# Swapping residues in a minibinder against TusB

The target is the sulfurtransferase complex subunit TusB from Zhongshania.

Target sequence: MRLHILNSPESLSRCQSLLVETDSLIFIEDAAVLACRQLSGVNADISLYALDDDLKRRGIIAASNVNAVTMEEFVDLCAEHSQCLSW

Starting minibinder: SELFFILSQKLKNASPKEAQKLLKEVVKENDIDRAFVMMAFKLHQYWQLAETVGKEEAKKEFASMLSFMNNPSLKEFYEENREIIEKLLQ

Modelled complex:
């Protein structure tokens, strides 16, 4: 069970072929723009998160299937996954 | 920089639950950048792995993680703290 941490819109193309259905994605920094987009080719069972501070700073309203999280919840996500990958 | 070193020393011997608690307290009490949190967890994972497979193999895994790192903020944090991080990996 892996947490993929994406920091730009281009990060998704780097990790997309490695995603499995038990993985999670979190959008931070410039990747926050992905939180309001349809993500073609991403399995619907993959959990989606975005850092709330990054959404608010950019004026983005996340899609209903993306969970906005605080920094404390970001720590929880990192601790709950067996591996964290930064893209 | 002093906060990262002090926290990392505490993380070295921390269980996964203790590491989670320590980092949550730090982010609650301080204005912490995402790169700080990300690097702290990677170091904790290094120590956890080193206990099971030894430091040599754990260093290879840590180096592999660095070579795949395309996050500019995390790269910058690593470069600014390179000496501290390399000392902690000993």
């Amino acid at each position: 069970m892996r947490l993929h941490i994406l920091n730009s819109p281009e990060s998704l193309s780097r990790c997309q072929s490695l995603l499995v259905e038990t993985d999670s994605l979190i959008f931070i920094e410039d990747a926050a723009v992905l939180a309001c987009r349809q993500l073609s080719g991403v399995n619907a069972d993959i959990s989606l998160y975005a850092l709330d501070d990054d959404l608010k700073r950019r004026g983005i309203i996340a899609a209903s299937n993306v969970n906005a999280v605080t920094m404390e919840e970001f720590v929880d996500l990192c601790a709950e996954h067996s591996q964290c990958l930064s893209w | 920089s002093e906060l990262f070193f002090i926290l990392s020393q505490k993380l070295k011997n921390a269980s996964p639950k203790e590491a989670q608690k320590l980092l949550k307290e730090v982010v609650k009490e301080n204005d912490i950048d995402r790169a700080f949190v990300m690097m702290a967890f990677k170091l904790h994972q290094y120590w956890q792995l080193a206990e099971t497979v030894g430091k040599e193999e754990a260093k290879k895994e840590f180096a592999s993680m660095l070579s795949f790192m395309n996050n500019p903020s995390l790269k910058e944090f690593y470069e600014e703290n390179r000496e501290i991080i390399e000392k902690l990996l000993q």

All structures and binding outcomes here came from computer prediction, not measurement.

## Trial 1: K24A, K42R, L74F

Binder K24 formed a salt bridge with target D76, K42 hydrogen-bonded to target C84's backbone, and L74 grazed target S86. Predicted affinity decreased sharply, and no reliable pose emerged. Losing the salt bridge may have contributed, though any of the swaps could be responsible.

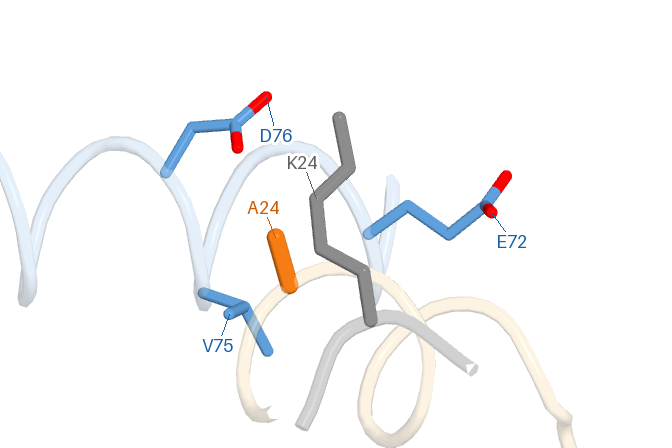
K24A (old side chain gray, new orange) overlaid on the earlier pose, by target E72, V75 and D76 (blue). The close-ups each come from a single predicted structure, whose polar contacts are dashed; the text goes by what most predictions agree on, which may be fewer bonds.

## Trial 2: V27K, K42M, S73E

Binder V27 rested on target M71, E72 and V75, K42 bonded to target C84, and S73 hydrogen-bonded to target E29. Computed binding went far down, leaving the placement uncertain. Plausibly, lysine suited the greasy patch poorly and glutamate repelled target E29.

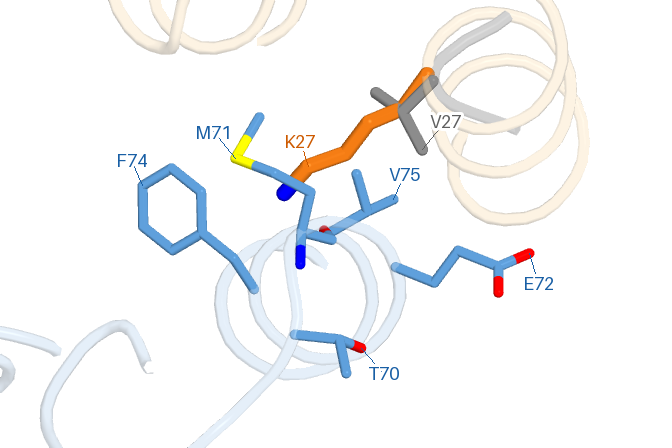
V27K overlaid on the earlier pose, near target M71, E72 and V75.

## Trial 3: V27M, N70M

Binder V27 sat against target M71, E72 and V75, and N70 against target W87. Predicted binding was essentially unchanged. M27 kept valine's partners, suggesting room for a longer hydrophobic side chain, while M70 touched target R14 instead.

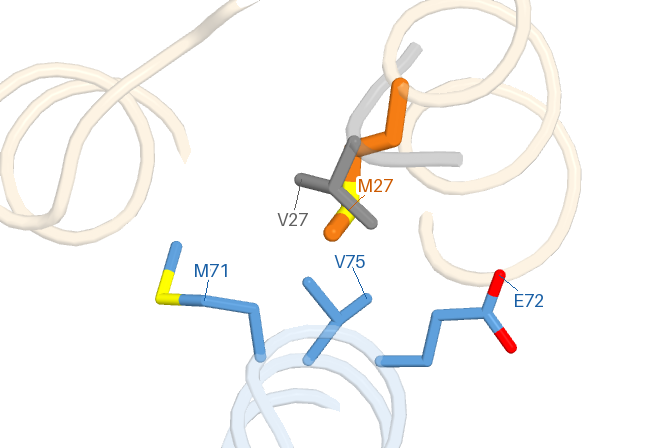
V27M beside target M71, E72 and V75.

## Trial 4: K28I, Q45H, N71T

Binder K28 touched target E72, Q45 brushed target C84, and N71 hydrogen-bonded to target N7. Predicted binding was much weaker, with no dependable pose. The shorter threonine may have fallen short of target N7, but it was not tested alone.

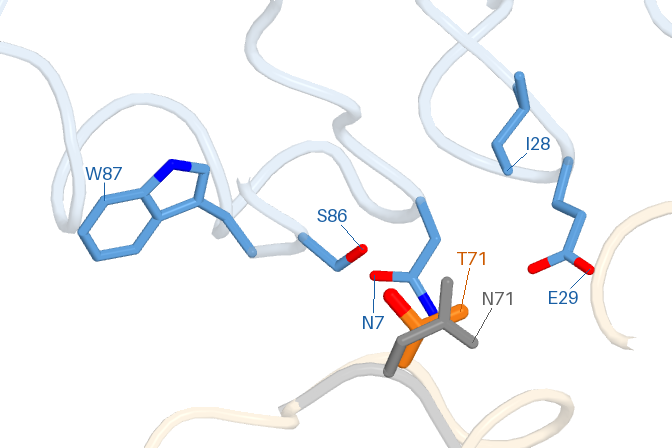
N71T overlaid on the earlier pose, near target N7 and E29.

## Trial 5: P16V, M38Q

Binder P16 had no lasting contact, and M38 lay against target I5 and F74. Predicted affinity increased, making this the current lead. V16 reached target A79, while Q38 stayed on target I5 and hydrogen-bonded to S86. Glutamine probably suited a spot where hydrophobic and polar surfaces meet, though valine may share the credit.

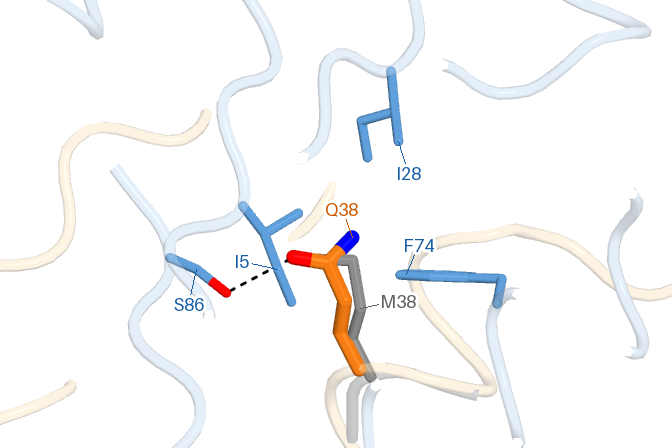
M38Q among target I5, F74 and S86.

## Trial 6: N71H, S73N

Binder N71 and S73 hydrogen-bonded to target N7 and E29, respectively. Computed binding held steady, so the current lead stayed. H71 bonded to the backbone of target I5 and W87, and N73 retained the E29 bond. The new bonds may simply have offset the one lost to N7.

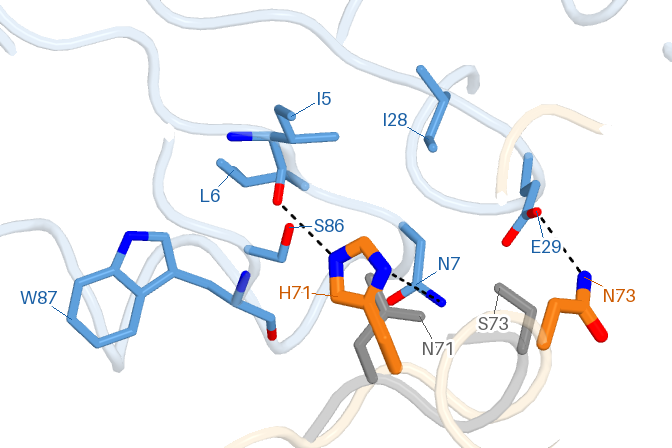
N71H and S73N near target I5, N7, E29 and W87.

## Trial 7: L23V, V37T, F41L

Binder L23, V37 and F41 all leaned on target V75, with V37 also on F74, and F41 on C78 and A79. Computed binding went down. V23 and L41 kept their partners, but T37 traded target V75 for M71. Smaller or more polar side chains likely covered this hydrophobic patch less well.

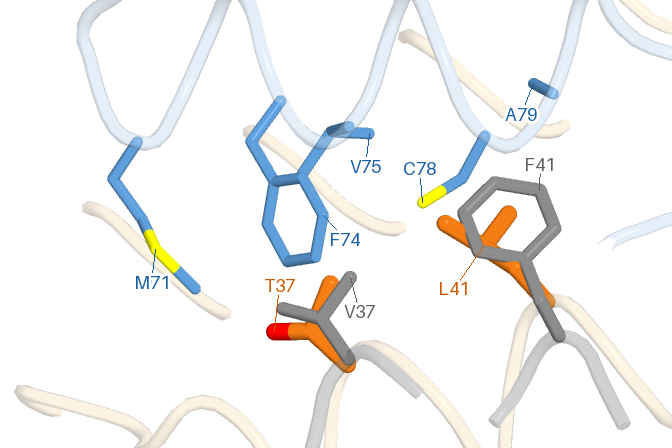
F41L and V37T against target F74, V75, C78 and A79.

## Trial 8: K24R, D33N, F41L

Binder K24 paired with target D76, D33 skimmed target M71, and F41 covered target V75, C78 and A79. Predicted affinity decreased. R24 added a salt bridge to target E72 and N33 stayed marginal, but L41 held only target C78. Lost packing perhaps outweighed the extra charge pairing.

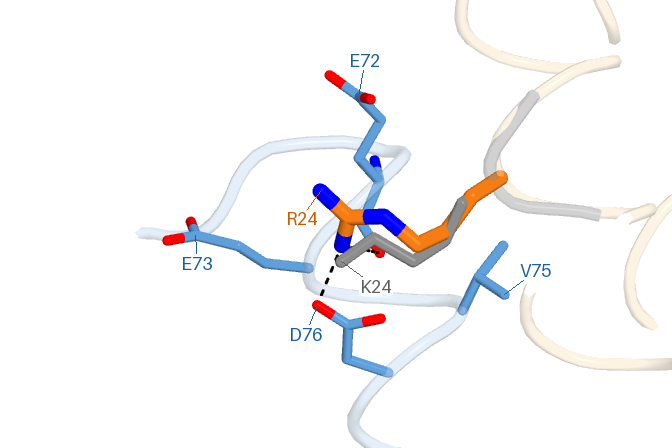
K24R beside target E72, V75 and D76.

## Trial 9: K28W, Q45P, S73P

Binder K28 touched target E72, Q45 grazed target S82 through C84, and S73 bonded to target E29. Predicted binding was far weaker, and the binder found no convincing position. Proline lacks a backbone NH, so these swaps may have disrupted the helices holding positions 45 and 73.

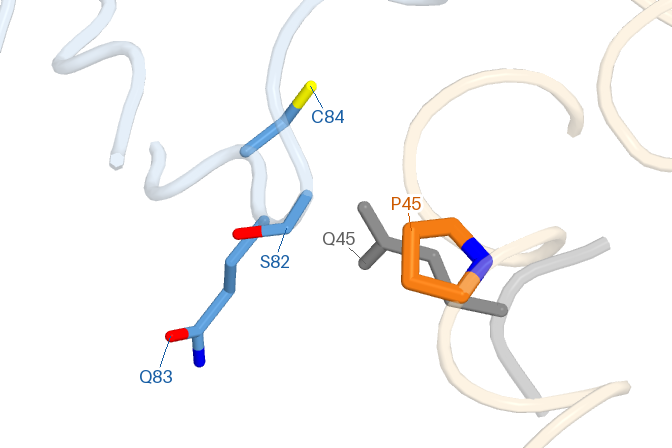
Q45P overlaid on the earlier pose, near target S82, Q83 and C84.

## Trial 10: K24R, Q45Y, F68K

Binder K24 paired with target D76, Q45 lightly touched target S82 through C84, and F68 had no stable partner. Computed binding went up, and this became the current lead. R24 bridged target E72 and D76, Y45 settled on target Q83, and K68 stayed free. Arginine's broad charged group, now with F41 intact, plausibly helped.

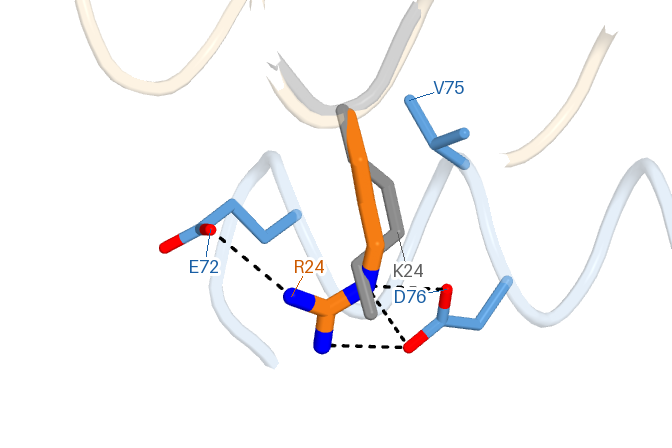
K24R with target E72, V75 and D76.

## Trial 11: K28R, F41M

Binder K28 touched target E72, and F41 spanned target V75, C78 and A79. Predicted affinity hardly moved, leaving the current lead in place. R28 gained a salt bridge to target E72 while M41 lost target V75, and the effects may have cancelled.

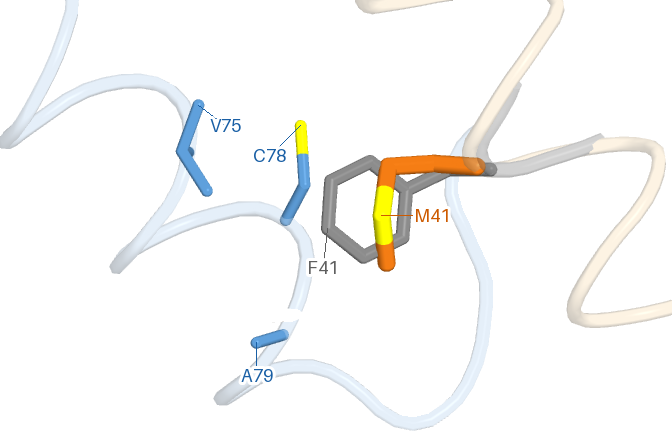
F41M near target V75, C78 and A79.

## Trial 12: V16I, R24Q, K42M

Binder V16 touched target A79, R24 bridged target E72 and D76, and K42 hydrogen-bonded to target C84 and S86. Computed binding went down steeply. The binder shifted, putting I16 on target I28, Q24 at target C84's backbone and M42 faintly against target V75. Removing both positive side chains probably released the anchors of the earlier pose.

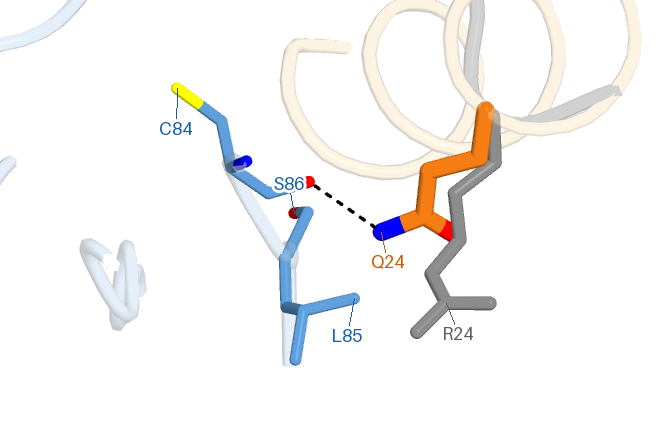
R24Q near target C84, L85 and S86, with the old binder overlaid on the new pose.

## Trial 13: L23G, Y45H, M65L

Binder L23 rested on target V75, Y45 on target Q83, and M65 made no consistent contact. Predicted binding was stronger, so this variant took over as the current lead. H45 hydrogen-bonded to the backbone of target C78, H81 and S82, L65 met target Q83 and L85, and G23 only grazed target V75. Histidine's compact, polar ring likely fitted the end of the target's helix, although its effect was not isolated.

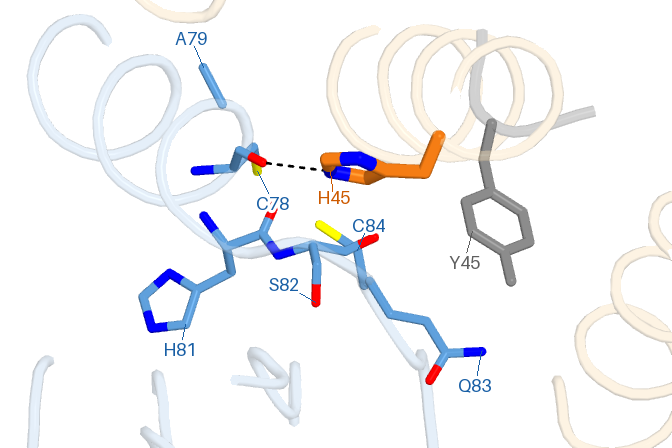
Y45H among target C78, H81, S82 and Q83.

## Trial 14: R24E, L65I

Binder R24 bridged target E72 and D76, and L65 lay on target Q83 and L85. There was a large decrease in predicted affinity, with no trustworthy pose. Placing glutamate opposite acidic residues was the likeliest cause.

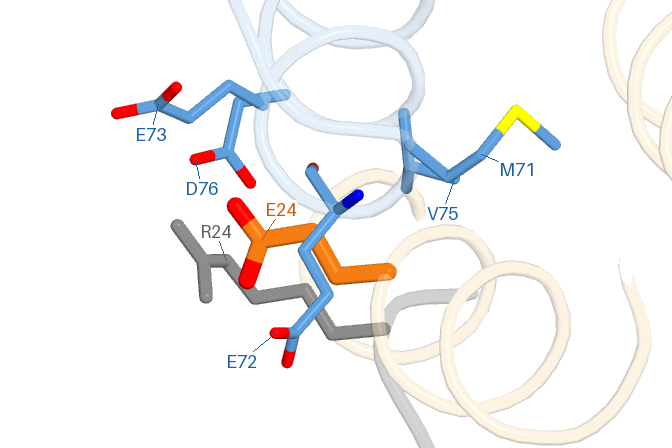
R24E overlaid on the earlier pose, facing target E72 and D76.

## Trial 15: R24Y, H45T

Binder R24 held target E72 and D76, while H45 bonded to the backbone of target C78, H81 and S82. Computed binding went a long way down, and the pose was unresolved. Tyrosine cannot replace the positive charge, and threonine was probably too short for histidine's bonds.

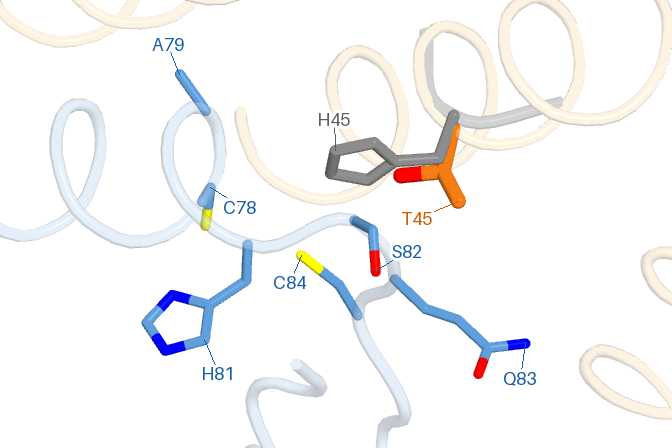
H45T overlaid on the earlier pose, near target C78, H81 and S82.

## Trial 16: R24Y, K42S, N70Q

Binder R24 paired with target E72 and D76, K42 bonded to target S86, and N70 by now touched target R14. Predicted binding was much weaker. Y24 hydrogen-bonded to target D76 and Q70 to target R14, but S42 only brushed target C84. These neutral bonds apparently could not replace the lost salt bridges and lysine's reach.

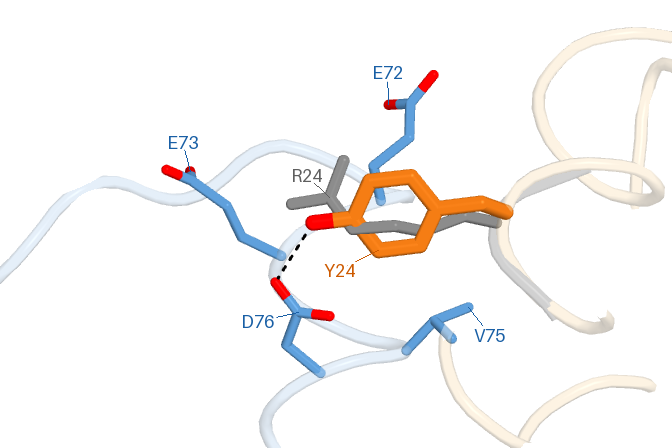
R24Y beside target E72, V75 and D76.

## Trial 17: I32Y, R34Y

Binder I32 skimmed target M71. R34 lay across target I28, E29 and L51 and formed a salt bridge with D54, close to the like-charged R57. Predicted affinity decreased. Y32 remained peripheral, while Y34 hydrogen-bonded to target D54 and R57 and reached M71. The charge pair may have been worth more than these additions.

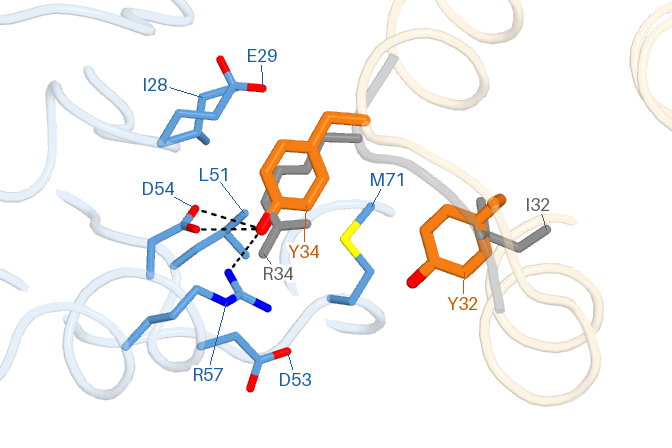
R34Y and I32Y near target D54, R57 and M71.

## Trial 18: R34K, K42M, H45E

Binder R34 paired with target D54, K42 bonded to target S86, and H45 to the backbone of target C78, H81 and S82. Computed binding went down. K34 preserved the salt bridge, but M42 lost steady contact and E45 bonded to target C84's backbone instead. The losses at 42 and 45 seemed the likelier explanation.

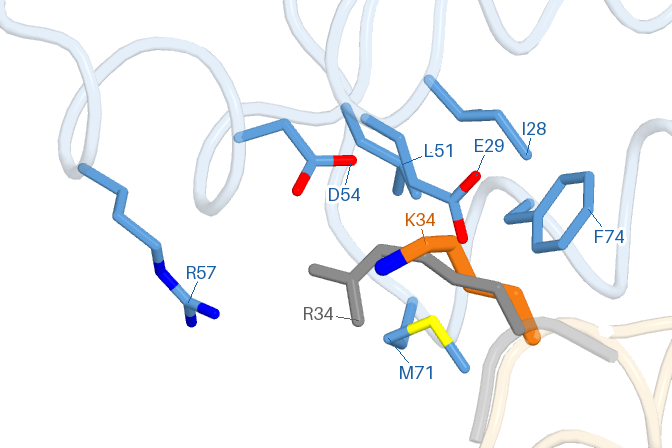
R34K among target I28, E29, L51 and D54.

## The best design and what TusB wants

The best design came from trial 13, with far stronger predicted binding than the start and a confidently modelled interface. It carried P16V, L23G, K24R, M38Q, Q45H, M65L and F68K.

Final sequence: SELFFILSQKLKNASVKEAQKLGREVVKENDIDRAFVQMAFKLHHYWQLAETVGKEEAKKEFASLLSKMNNPSLKEFYEENREIIEKLLQ

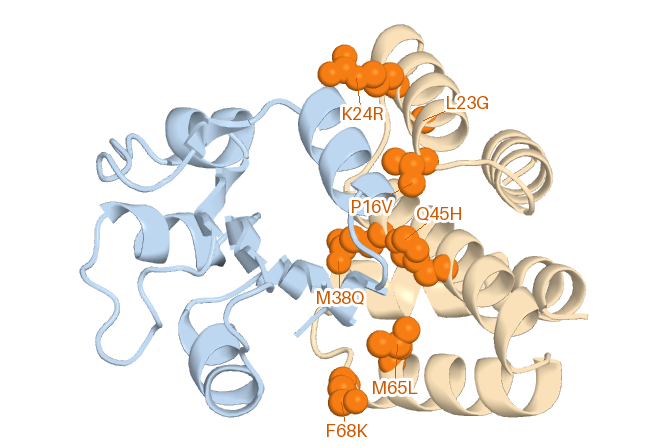
The final complex, with the target pale blue, the binder pale orange and the changed side chains as orange spheres.

Swaps always came in groups, so preferences at single positions are inferences. The predictions favor a hydrophobic center, with binder V27, V37 and F41 covering target M71, F74, V75, C78 and A79. Around it, they favor positive side chains: R24 facing target E72 and D76, R34 facing target D54, and K42 reaching target S86.

Along the target's C-terminal stretch, they favor binder Q38 bonding to S86, H45 bonding to exposed backbone around H81, and L65 resting on Q83 and L85. Neutral hydrogen-bonding residues at binder 71 and 73 suit target N7 and E29.

The predictions argue against neutral or acidic residues at binder 24, replacing K42, leucine at 41, charge at 27 and prolines at 45 or 73. Extra contacts are not expected to help if they cost a salt bridge or hydrophobic cover.